# Side-chain swaps in a minibinder against 3-dehydroquinate dehydratase

This site on 3-dehydroquinate dehydratase poses a mixed chemical problem. A leucine-rich helical surface lies beside a strand with available backbone hydrogen-bonding groups, followed by a patch of asparagine, tryptophan and lysine. A three-helix binder of 77 residues has to cover the nonpolar surface while accommodating the polar groups next to it.

Target sequence: MTAPTTAPIPILFLNGPNANLYGLDPSGTYGSESFPALQARCERHAESIGVALDFRQSNHEGVLVDWIQEGRGTKAGLVINAAGLTYSSVPILDALLAFPGPIIETHMSNIWKREPFRHHSYVSRAATGVIAGLGGLGYALAITAVATLVREGGK

Starting binder: QTEEELQKLVKAILDILVAILRGYAEKMHKGEITGKEMKDFARTYTAAMQVMRDYARPEIYDKYLKKIEKIVEKGMS

Backbone model:
């Protein structure tokens, strides 16, 4: 058996405060897709491109920090929507800077159309790139992007 | 009119950015996109969204958002 040349790429996808509320106001900033539906879309997409997706959400800064640290030995890449913590969290930034693989920052909304304080992401200081404003499609694109970077051995 | 001239320029810029996105999306669809090209795709996407935010009238914004959504969907299919 000459076997498969690739195992699934383990990717951690973290969602910050209030992401579990997506879809509750269909006319709102985050659109109509519920968080469980978004997770299912991401998992189907990940499977289709050889990614073992670990999709998590927390309202707690420290939990997100702990998960980033956990990923250092177990995950090849990271996608993060830190939500409101994007614009304020040094602890998340410092954890991300210690993560050895590629990091893609994502947002459901086009943060550039929102308040000026949303234009200054701490997460972007550690992230390889940012994908914002495409909702669930953007989440799927972020997974593809980080997987491509992992396969290239880059960050 | 100055505003109509601006919207012509906005559309011309967006057409260029969309063409670049289509090229990278085709590589993405074929599984041939490199890490550098993926970074360039993300950068080009961000530039297009910012041009649309800052300069496009609503109907132009909606038109190009739909184009970009289709490009991304195709690239990931």
């Amino acid at each position: 058996m000459t076997a498969p040349t690739t195992a699934p790429i383990p990717i951690l996808f973290l969602n910050g405060p209030n992401a579990n509320l997506y879809g509750l106001d269909p006319s709102g900033t985050y659109g109509s897709e519920s968080f469980p539906a978004l997770q299912a879309r991401c998992e189907r997409h990940a499977e289709s491109i050889g990614v073992a997706l670990d999709f998590r959400q927390s309202n707690h800064e420290g939990v997100l920090v702990d998960w980033i640290q956990e990923g250092r030995g177990t995950k090849a890449g990271l996608v993060i929507n830190a939500a409101g913590l994007t614009y304020s969290s040094v602890p998340i930034l410092d954890a991300l800077l210690a993560f050895p693989g590629p990091i893609i920052e994502t947002h459901m909304s086009n943060i550039w159309k929102r308040e000026p304080f949303r234009h200054h992401s701490y997460v972007s200081r550690a992230a390889t790139g940012v994908i914002a404003g495409l909702g669930g499609l953007g989440y799927a694109l972020a997974i593809t992007a980080v997987a491509t970077l992992v396969r290239e051995g880059g960050k | 009119q100055t505003e109509e001239e601006l919207q012509k320029l906005v559309k011309a810029i967006l057409d260029i950015l969309v063409a670049i996105l289509r090229g990278y999306a085709e590589k993405m669809h074929k599984g041939e996109i490199t890490g550098k090209e993926m970074k360039d795709f993300a950068r080009t996407y961000t530039a297009a969204m910012q041009v649309m935010r800052d300069y496009a009238r609503p109907e132009i914004y909606d038109k190009y958002l739909k184009k970009i959504e289709k490009i991304v969907e195709k690239g990931m299919s």

All structures and effects on binding described here are computational predictions, and none is measured. Each step applies one or more swaps to the template, meaning the best design so far. Swapped residues always belong to the binder, and residues numbered above 100 always belong to the target.

## Step 1: G35→N

The G35→N variant seems, by prediction, to bind far less strongly than the template. G35, in helix 2, only grazes target T148, L149 and E152, and with asparagine there the binder cannot be placed reliably. The helix may approach the target too closely to leave room for a side chain. Glycine stays.

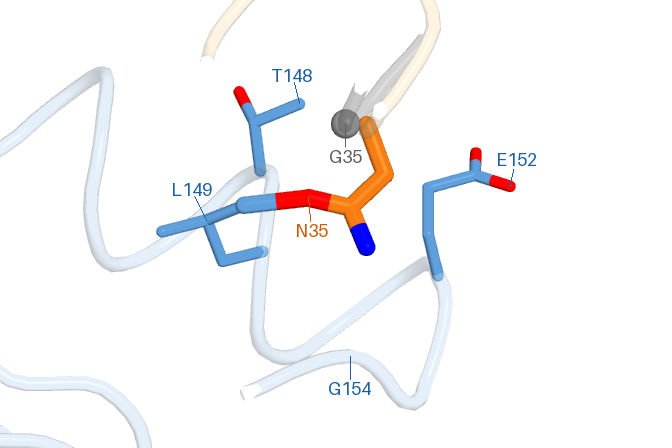
G35→N near target T148, L149, E152 and G154, with the old residue in gray, the new side chain in orange and target residues in blue. The close-ups each come from a single predicted structure, whose polar contacts are dashed; the discussion ignores those that don't recur across predictions.

## Step 2: F41→Y + Y45→D

The prediction is that the F41→Y + Y45→D variant will lose much of its affinity. In helix 2, F41 rests on target L141, while Y45 covers A132 and L134 and hydrogen-bonds to the A132 backbone. The variant has no dependable bound structure. Both swaps bring polar groups toward nonpolar surface, but this step cannot apportion the loss. Neither is kept.

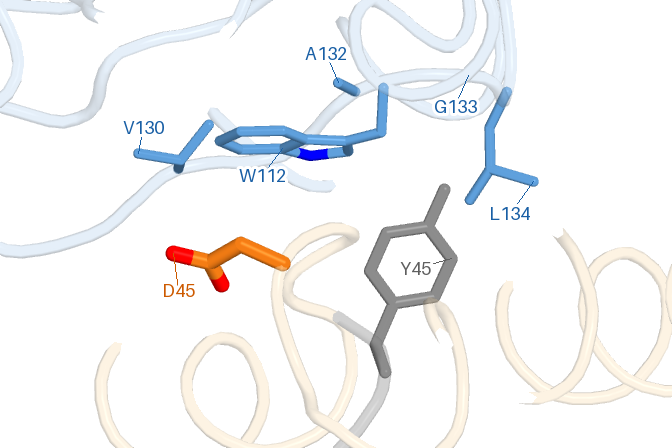
Y45→D, laid onto the template's pose, with target W112, V130, A132, G133 and L134.

## Step 3: M49→T

Once M49→T is introduced, the modelled interaction weakens. M49 extends from helix 2 to brush target N110, A132 and G133, whereas the variant's placement is uncertain. Threonine is shorter and branches close to the backbone, so it may both fall short of this surface and suit the helix less well. Methionine is retained.

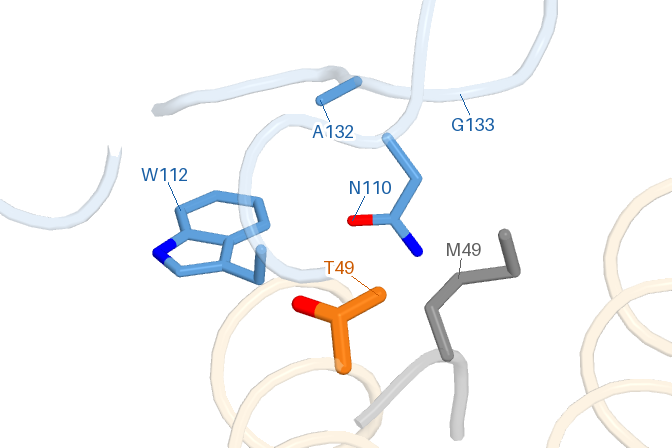
M49→T beside target N110, W112, A132 and G133.

## Step 4: Y61→W

Y61→W is expected to leave binding about as it is. Y61, in helix 3, lies against target K113, and the larger indole keeps that contact while also reaching N110. Elsewhere, binder V72 gains target L134 and binder E69 loses L137. These changes may offset one another, and the template keeps tyrosine.

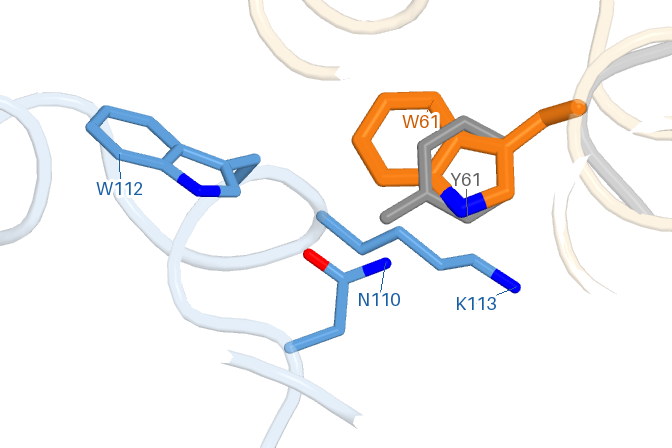
Y61→W with target N110, W112 and K113, the old binder laid onto the new pose.

## Step 5: K39→Y

Against the target, the K39→Y variant is computed to perform far worse than the template. K39, in helix 2, lies along target T128 and L149 and hydrogen-bonds to the backbone of K155. No trustworthy arrangement emerges with tyrosine. A rigid ring probably cannot follow the path of the flexible lysine or replace its charged tip. The swap is dropped.

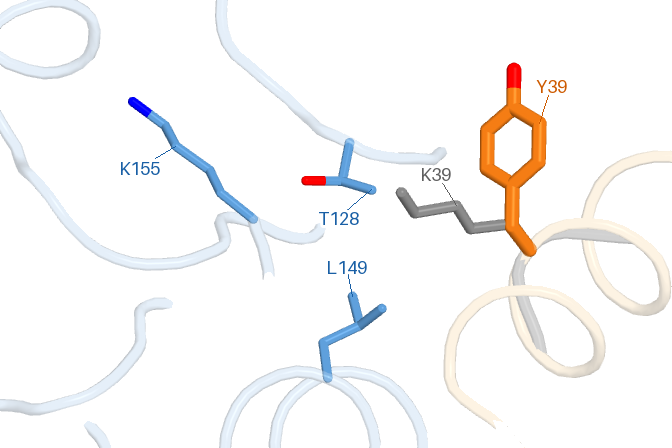
K39→Y, superposed on the template's pose, with target T128, L149 and K155.

## Step 6: M28→G + E69→W

In the prediction, the M28→G + E69→W variant appears to bind much less strongly than the template. M28 in helix 1 contacts target L141 and T144, and E69 in helix 3 leans on L137. The variant's contacts are unresolved. Glycine removes a nonpolar side chain and may loosen its helix, while tryptophan may crowd L137. Either could be responsible, and both are discarded.

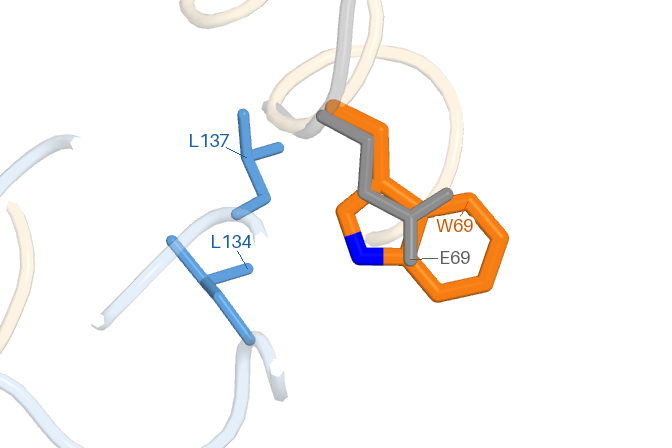
E69→W, laid onto the template's pose, with target L134 and L137.

## Step 7: T46→R

The T46→R variant is predicted to lose a great deal of affinity. T46, in helix 2, makes only light contact with target V130, yet arginine leaves the binder without a well-defined position. A long, charged side chain probably fits poorly where the helix passes the target strand, since light contact need not mean spare room. Threonine stays.

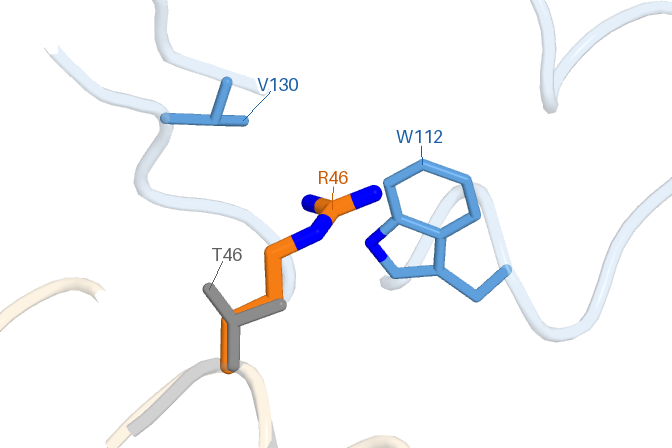
T46→R, overlaid on the template's pose, with target W112 and V130.

## Step 8: I33→H + M38→S

With I33→H + M38→S introduced, the computed interaction weakens sharply. Loop residue I33 skims target T148, whereas M38 in helix 2 lies across T144, A145 and T148. The variant cannot be positioned with confidence. Serine's inability to cover the same surface is a plausible cause, although the histidine may also contribute. The template is unchanged.

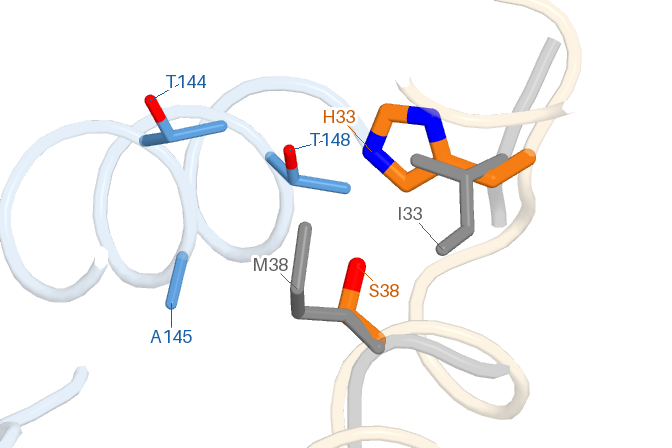
I33→H + M38→S, laid onto the template's pose, with target T144, A145 and T148.

## Step 9: F41→V

F41→V is expected to weaken binding greatly. The phenyl ring on helix 2 reaches target L141, and the valine variant yields no reliable complex. Because valine is also nonpolar, hydrophobicity alone appears insufficient here. The ring's size may matter for reaching L141 or for supporting the binder's own fold. F41 remains.

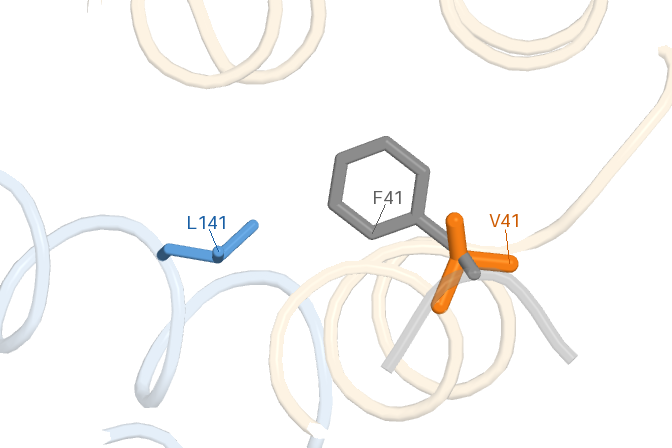
F41→V, superposed on the template's pose, with target L141.

## Step 10: F41→Y

The F41→Y variant is predicted to perform worse against the target than the template. Tyrosine preserves the ring that meets target L141, but the variant's bound position is uncertain, and its hydroxyl may be costly to bury. The loss is smaller than with F41→Y + Y45→D, which suggests that Y45→D carries a penalty of its own. The swap is not adopted.

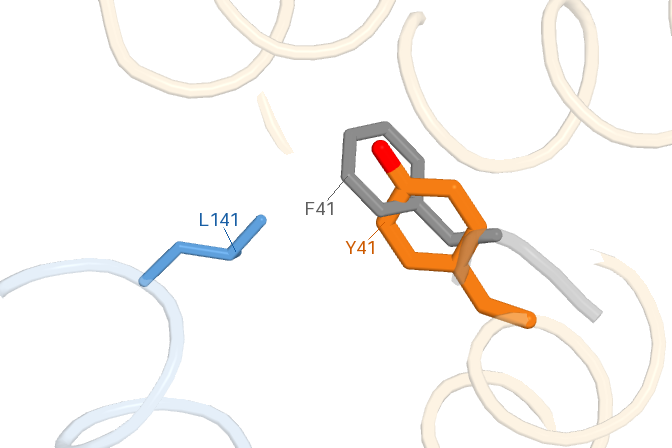
F41→Y next to target L141.

## Step 11: R53→G

It seems from the prediction that the R53→G variant binds far more strongly than the template. R53, in helix 2, presses against target W112 and K113 and hydrogen-bonds to the W112 backbone. Glycine only skirts these residues and N110. However, binder M49 now forms a backbone hydrogen bond with target N110 and settles against G133, while binder V72 gains L134.

A reasonable inference is that the bulky arginine, despite its own contacts, keeps neighboring parts of the binder from seating fully. Its positive charge near K113 may also be unfavorable. This variant becomes the template.

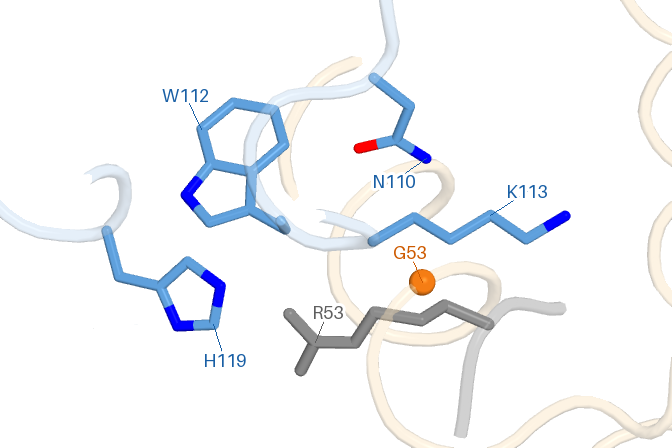
R53→G with target N110, W112, K113 and H119.

## Step 12: M28→F + T46→I

As modelled, the M28→F + T46→I variant will suffer a large loss of affinity. In the current template, M28 meets target L141, while T46 sits against W112 and hydrogen-bonds to the V130 backbone. The variant has no settled placement. Isoleucine lacks threonine's hydrogen-bonding hydroxyl, and phenylalanine is less adaptable than methionine, so either may be at fault. Neither is carried forward.

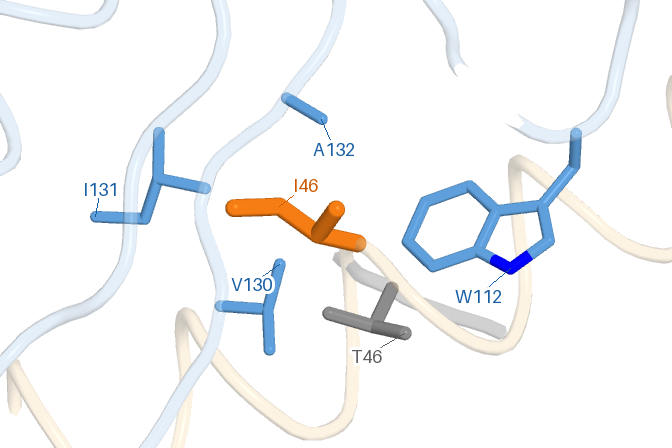
T46→I, laid onto the template's pose, with target W112, V130, I131 and A132.

## Step 13: V72→W

Once V72→W is made, the predicted interaction weakens severely. V72, in helix 3, nestles among target L134, L137 and L141, and tryptophan retains only L137 and L141. Binder M49 and I68 pick up L134, but M49 loses G133 and binder E69 loses L134. The indole seems too large for this leucine cluster and appears to rearrange the surrounding packing. Valine stays.

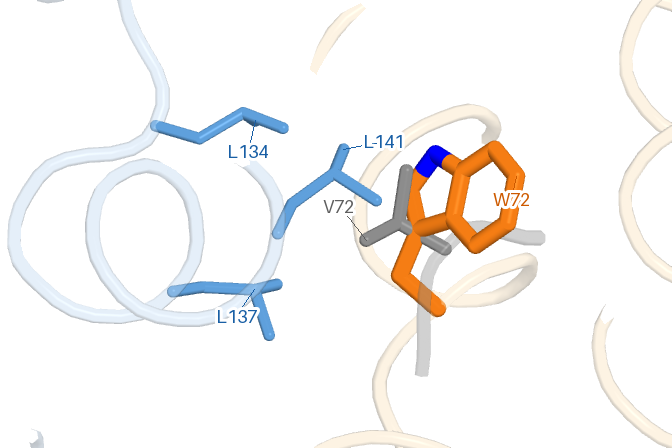
V72→W among target L134, L137 and L141.

## Step 14: T34→F + A42→Y

T34→F + A42→Y is expected to leave binding essentially unchanged. In the loop, F34 rests on target E152, which threonine only brushes. In helix 2, A42 scarcely reaches target G129 and V130, whereas Y42 contacts I104, G129, I131 and A145 and hydrogen-bonds to the T128 backbone. Meanwhile, binder M28 loses L141 and binder K39 loses T128. Position 42 apparently has room for a large side chain, but the losses may cancel the gains. The pair is not kept.

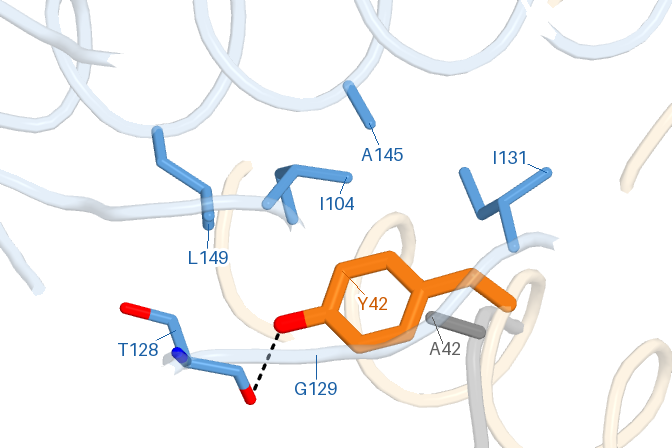
A42→Y with target I104, T128, G129, I131, A145 and L149.

## Step 15: G35→H + M76→F

Against the target, the G35→H + M76→F variant is predicted to fare far worse than the template. H35 meets target L149, E152, G154 and K155, hydrogen-bonding to the G154 and K155 backbones. In helix 3, F76 keeps methionine's contacts with target L137, A140 and L141 and adds target H45 and T144. Binder M38, Y45 and L65 also gain contacts, while V72 loses L134.

These mostly added contacts do not explain the result. A cost at position 35 would agree with G35→N, but neither swap is isolated. Both are dropped.

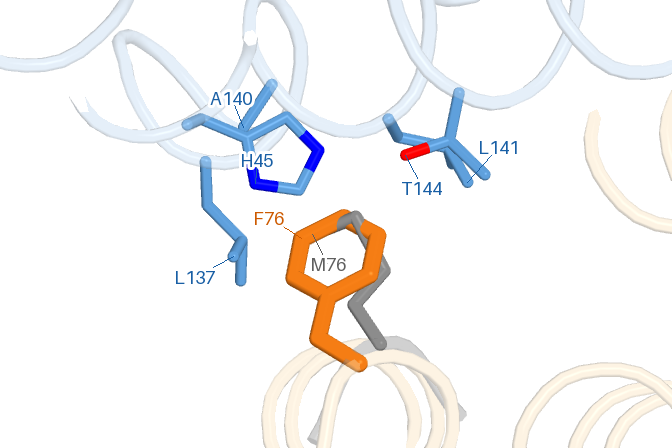
M76→F with target H45, L137, A140, L141 and T144.

## Step 16: F41→D + V72→R

The F41→D + V72→R variant seems, as computed, to bind far more weakly than the template. F41 and V72 both touch target L141, and V72 also meets L134 and L137. No credible bound arrangement is found for the variant. Leucines offer nothing to compensate a buried charge of either sign, which probably accounts for the loss. The template stands.

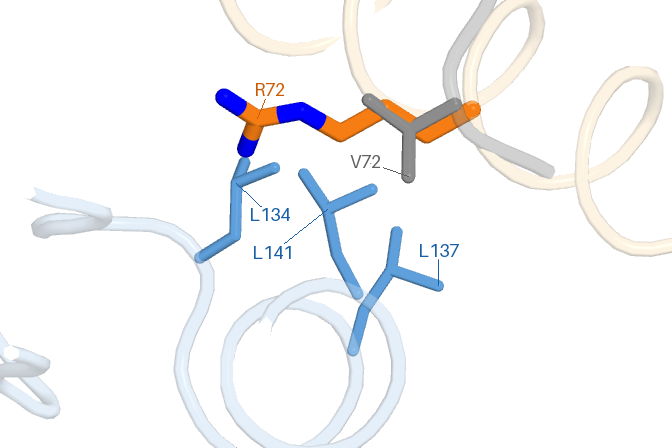
V72→R, overlaid on the template's pose, with target L134, L137 and L141.

## Step 17: H29→V + V72→Y

The H29→V + V72→Y variant will, by prediction, lose much of the template's affinity. Position 29, in helix 1, has no persistent target contact with either side chain. Y72 keeps target L141 but gives up L134 and L137. Binder M49 shifts from G133 to L134, I68 gains L134, and M76 gains T144. The resemblance to V72→W points to the large ring, though an effect of H29→V on the fold cannot be excluded. Neither is retained.

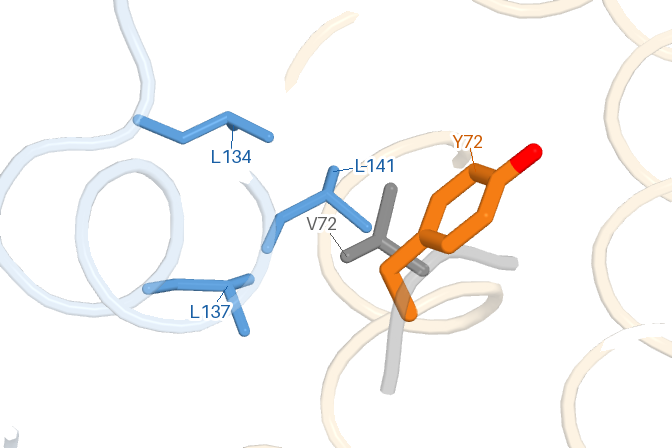
V72→Y among target L134, L137 and L141.

## Step 18: A42→L + M76→L

Once A42→L + M76→L is introduced, the modelled interaction strengthens. L42 reaches I131 on the target strand, where alanine only grazes G129 and V130. L76 keeps target A140 and L141, releases L137, and adds target H45 and T144. Binder Y45 no longer rests against A132, and binder E69 loses L134. The leucines plausibly fill nonpolar space without crowding, although their separate contributions are unknown. Both swaps enter the template.

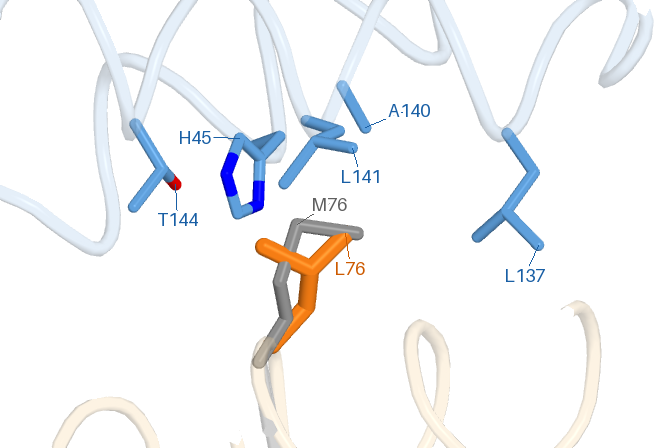
M76→L with target H45, L137, A140, L141 and T144.

## Step 19: E73→R

E73→R is expected to leave binding much as it is. Glutamate and arginine at this helix 3 position both lie against target L137. The contact probably uses the aliphatic part of either side chain and leaves the charge in solvent, which would explain the tolerance of charge reversal. The template keeps E73.

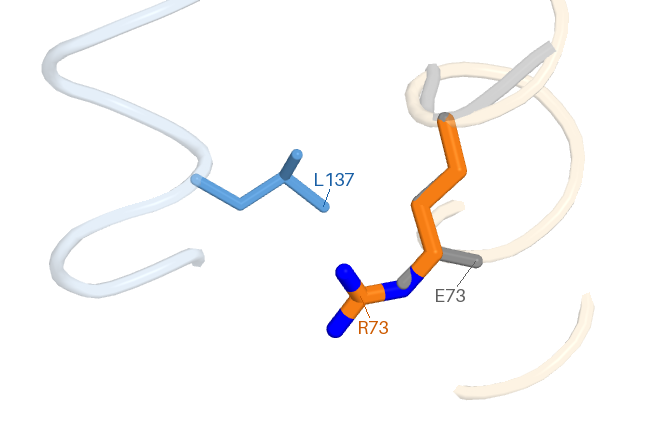
E73→R beside target L137.

## The resulting design

The best design of the series carries A42→L + R53→G + M76→L. It is predicted to bind far better than the starting binder, and its interface is modelled with confidence.

Final binder: QTEEELQKLVKAILDILVAILRGYAEKMHKGEITGKEMKDFLRTYTAAMQVMGDYARPEIYDKYLKKIEKIVEKGLS

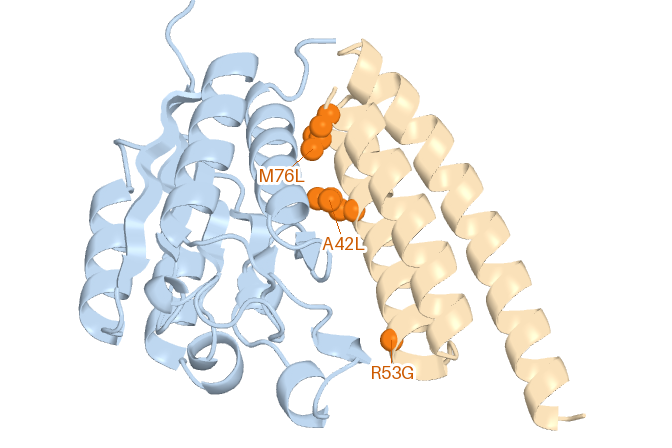
The whole final complex, with the target in pale blue, the binder in pale orange and the side chains that differ from the start as orange spheres.

## What this target wants from a binder

The predictions favor closely fitted nonpolar side chains over the target surface from L134 to T148, supplied by binder M28, M38, F41, V72 and L76. Phenylalanine is preferred to valine or tyrosine at 41, and compact valine to a large ring at 72. Leucines at 42 and 76 are favored as a pair.

Along the target strand, the favored design combines packing with hydrogen bonds to the backbone: binder L42 covers I131, Y45 bonds to A132, and T46 bonds to V130. Flexible side chains suit the flanks, with binder K39 against T128 and L149 and binder M49 against N110, W112 and G133. Beside target W112 and K113, glycine at 53 is strongly preferred to arginine. Binder position 61 accepts tyrosine or tryptophan, and 73 accepts glutamate or arginine.

The predictions disfavor charges directed into the leucine cluster, added bulk at binder positions 35, 46 and 72, and shorter side chains at 41 and 49. Across the series, they appear to reward a well-seated set of helices more consistently than extra contacts from any one side chain.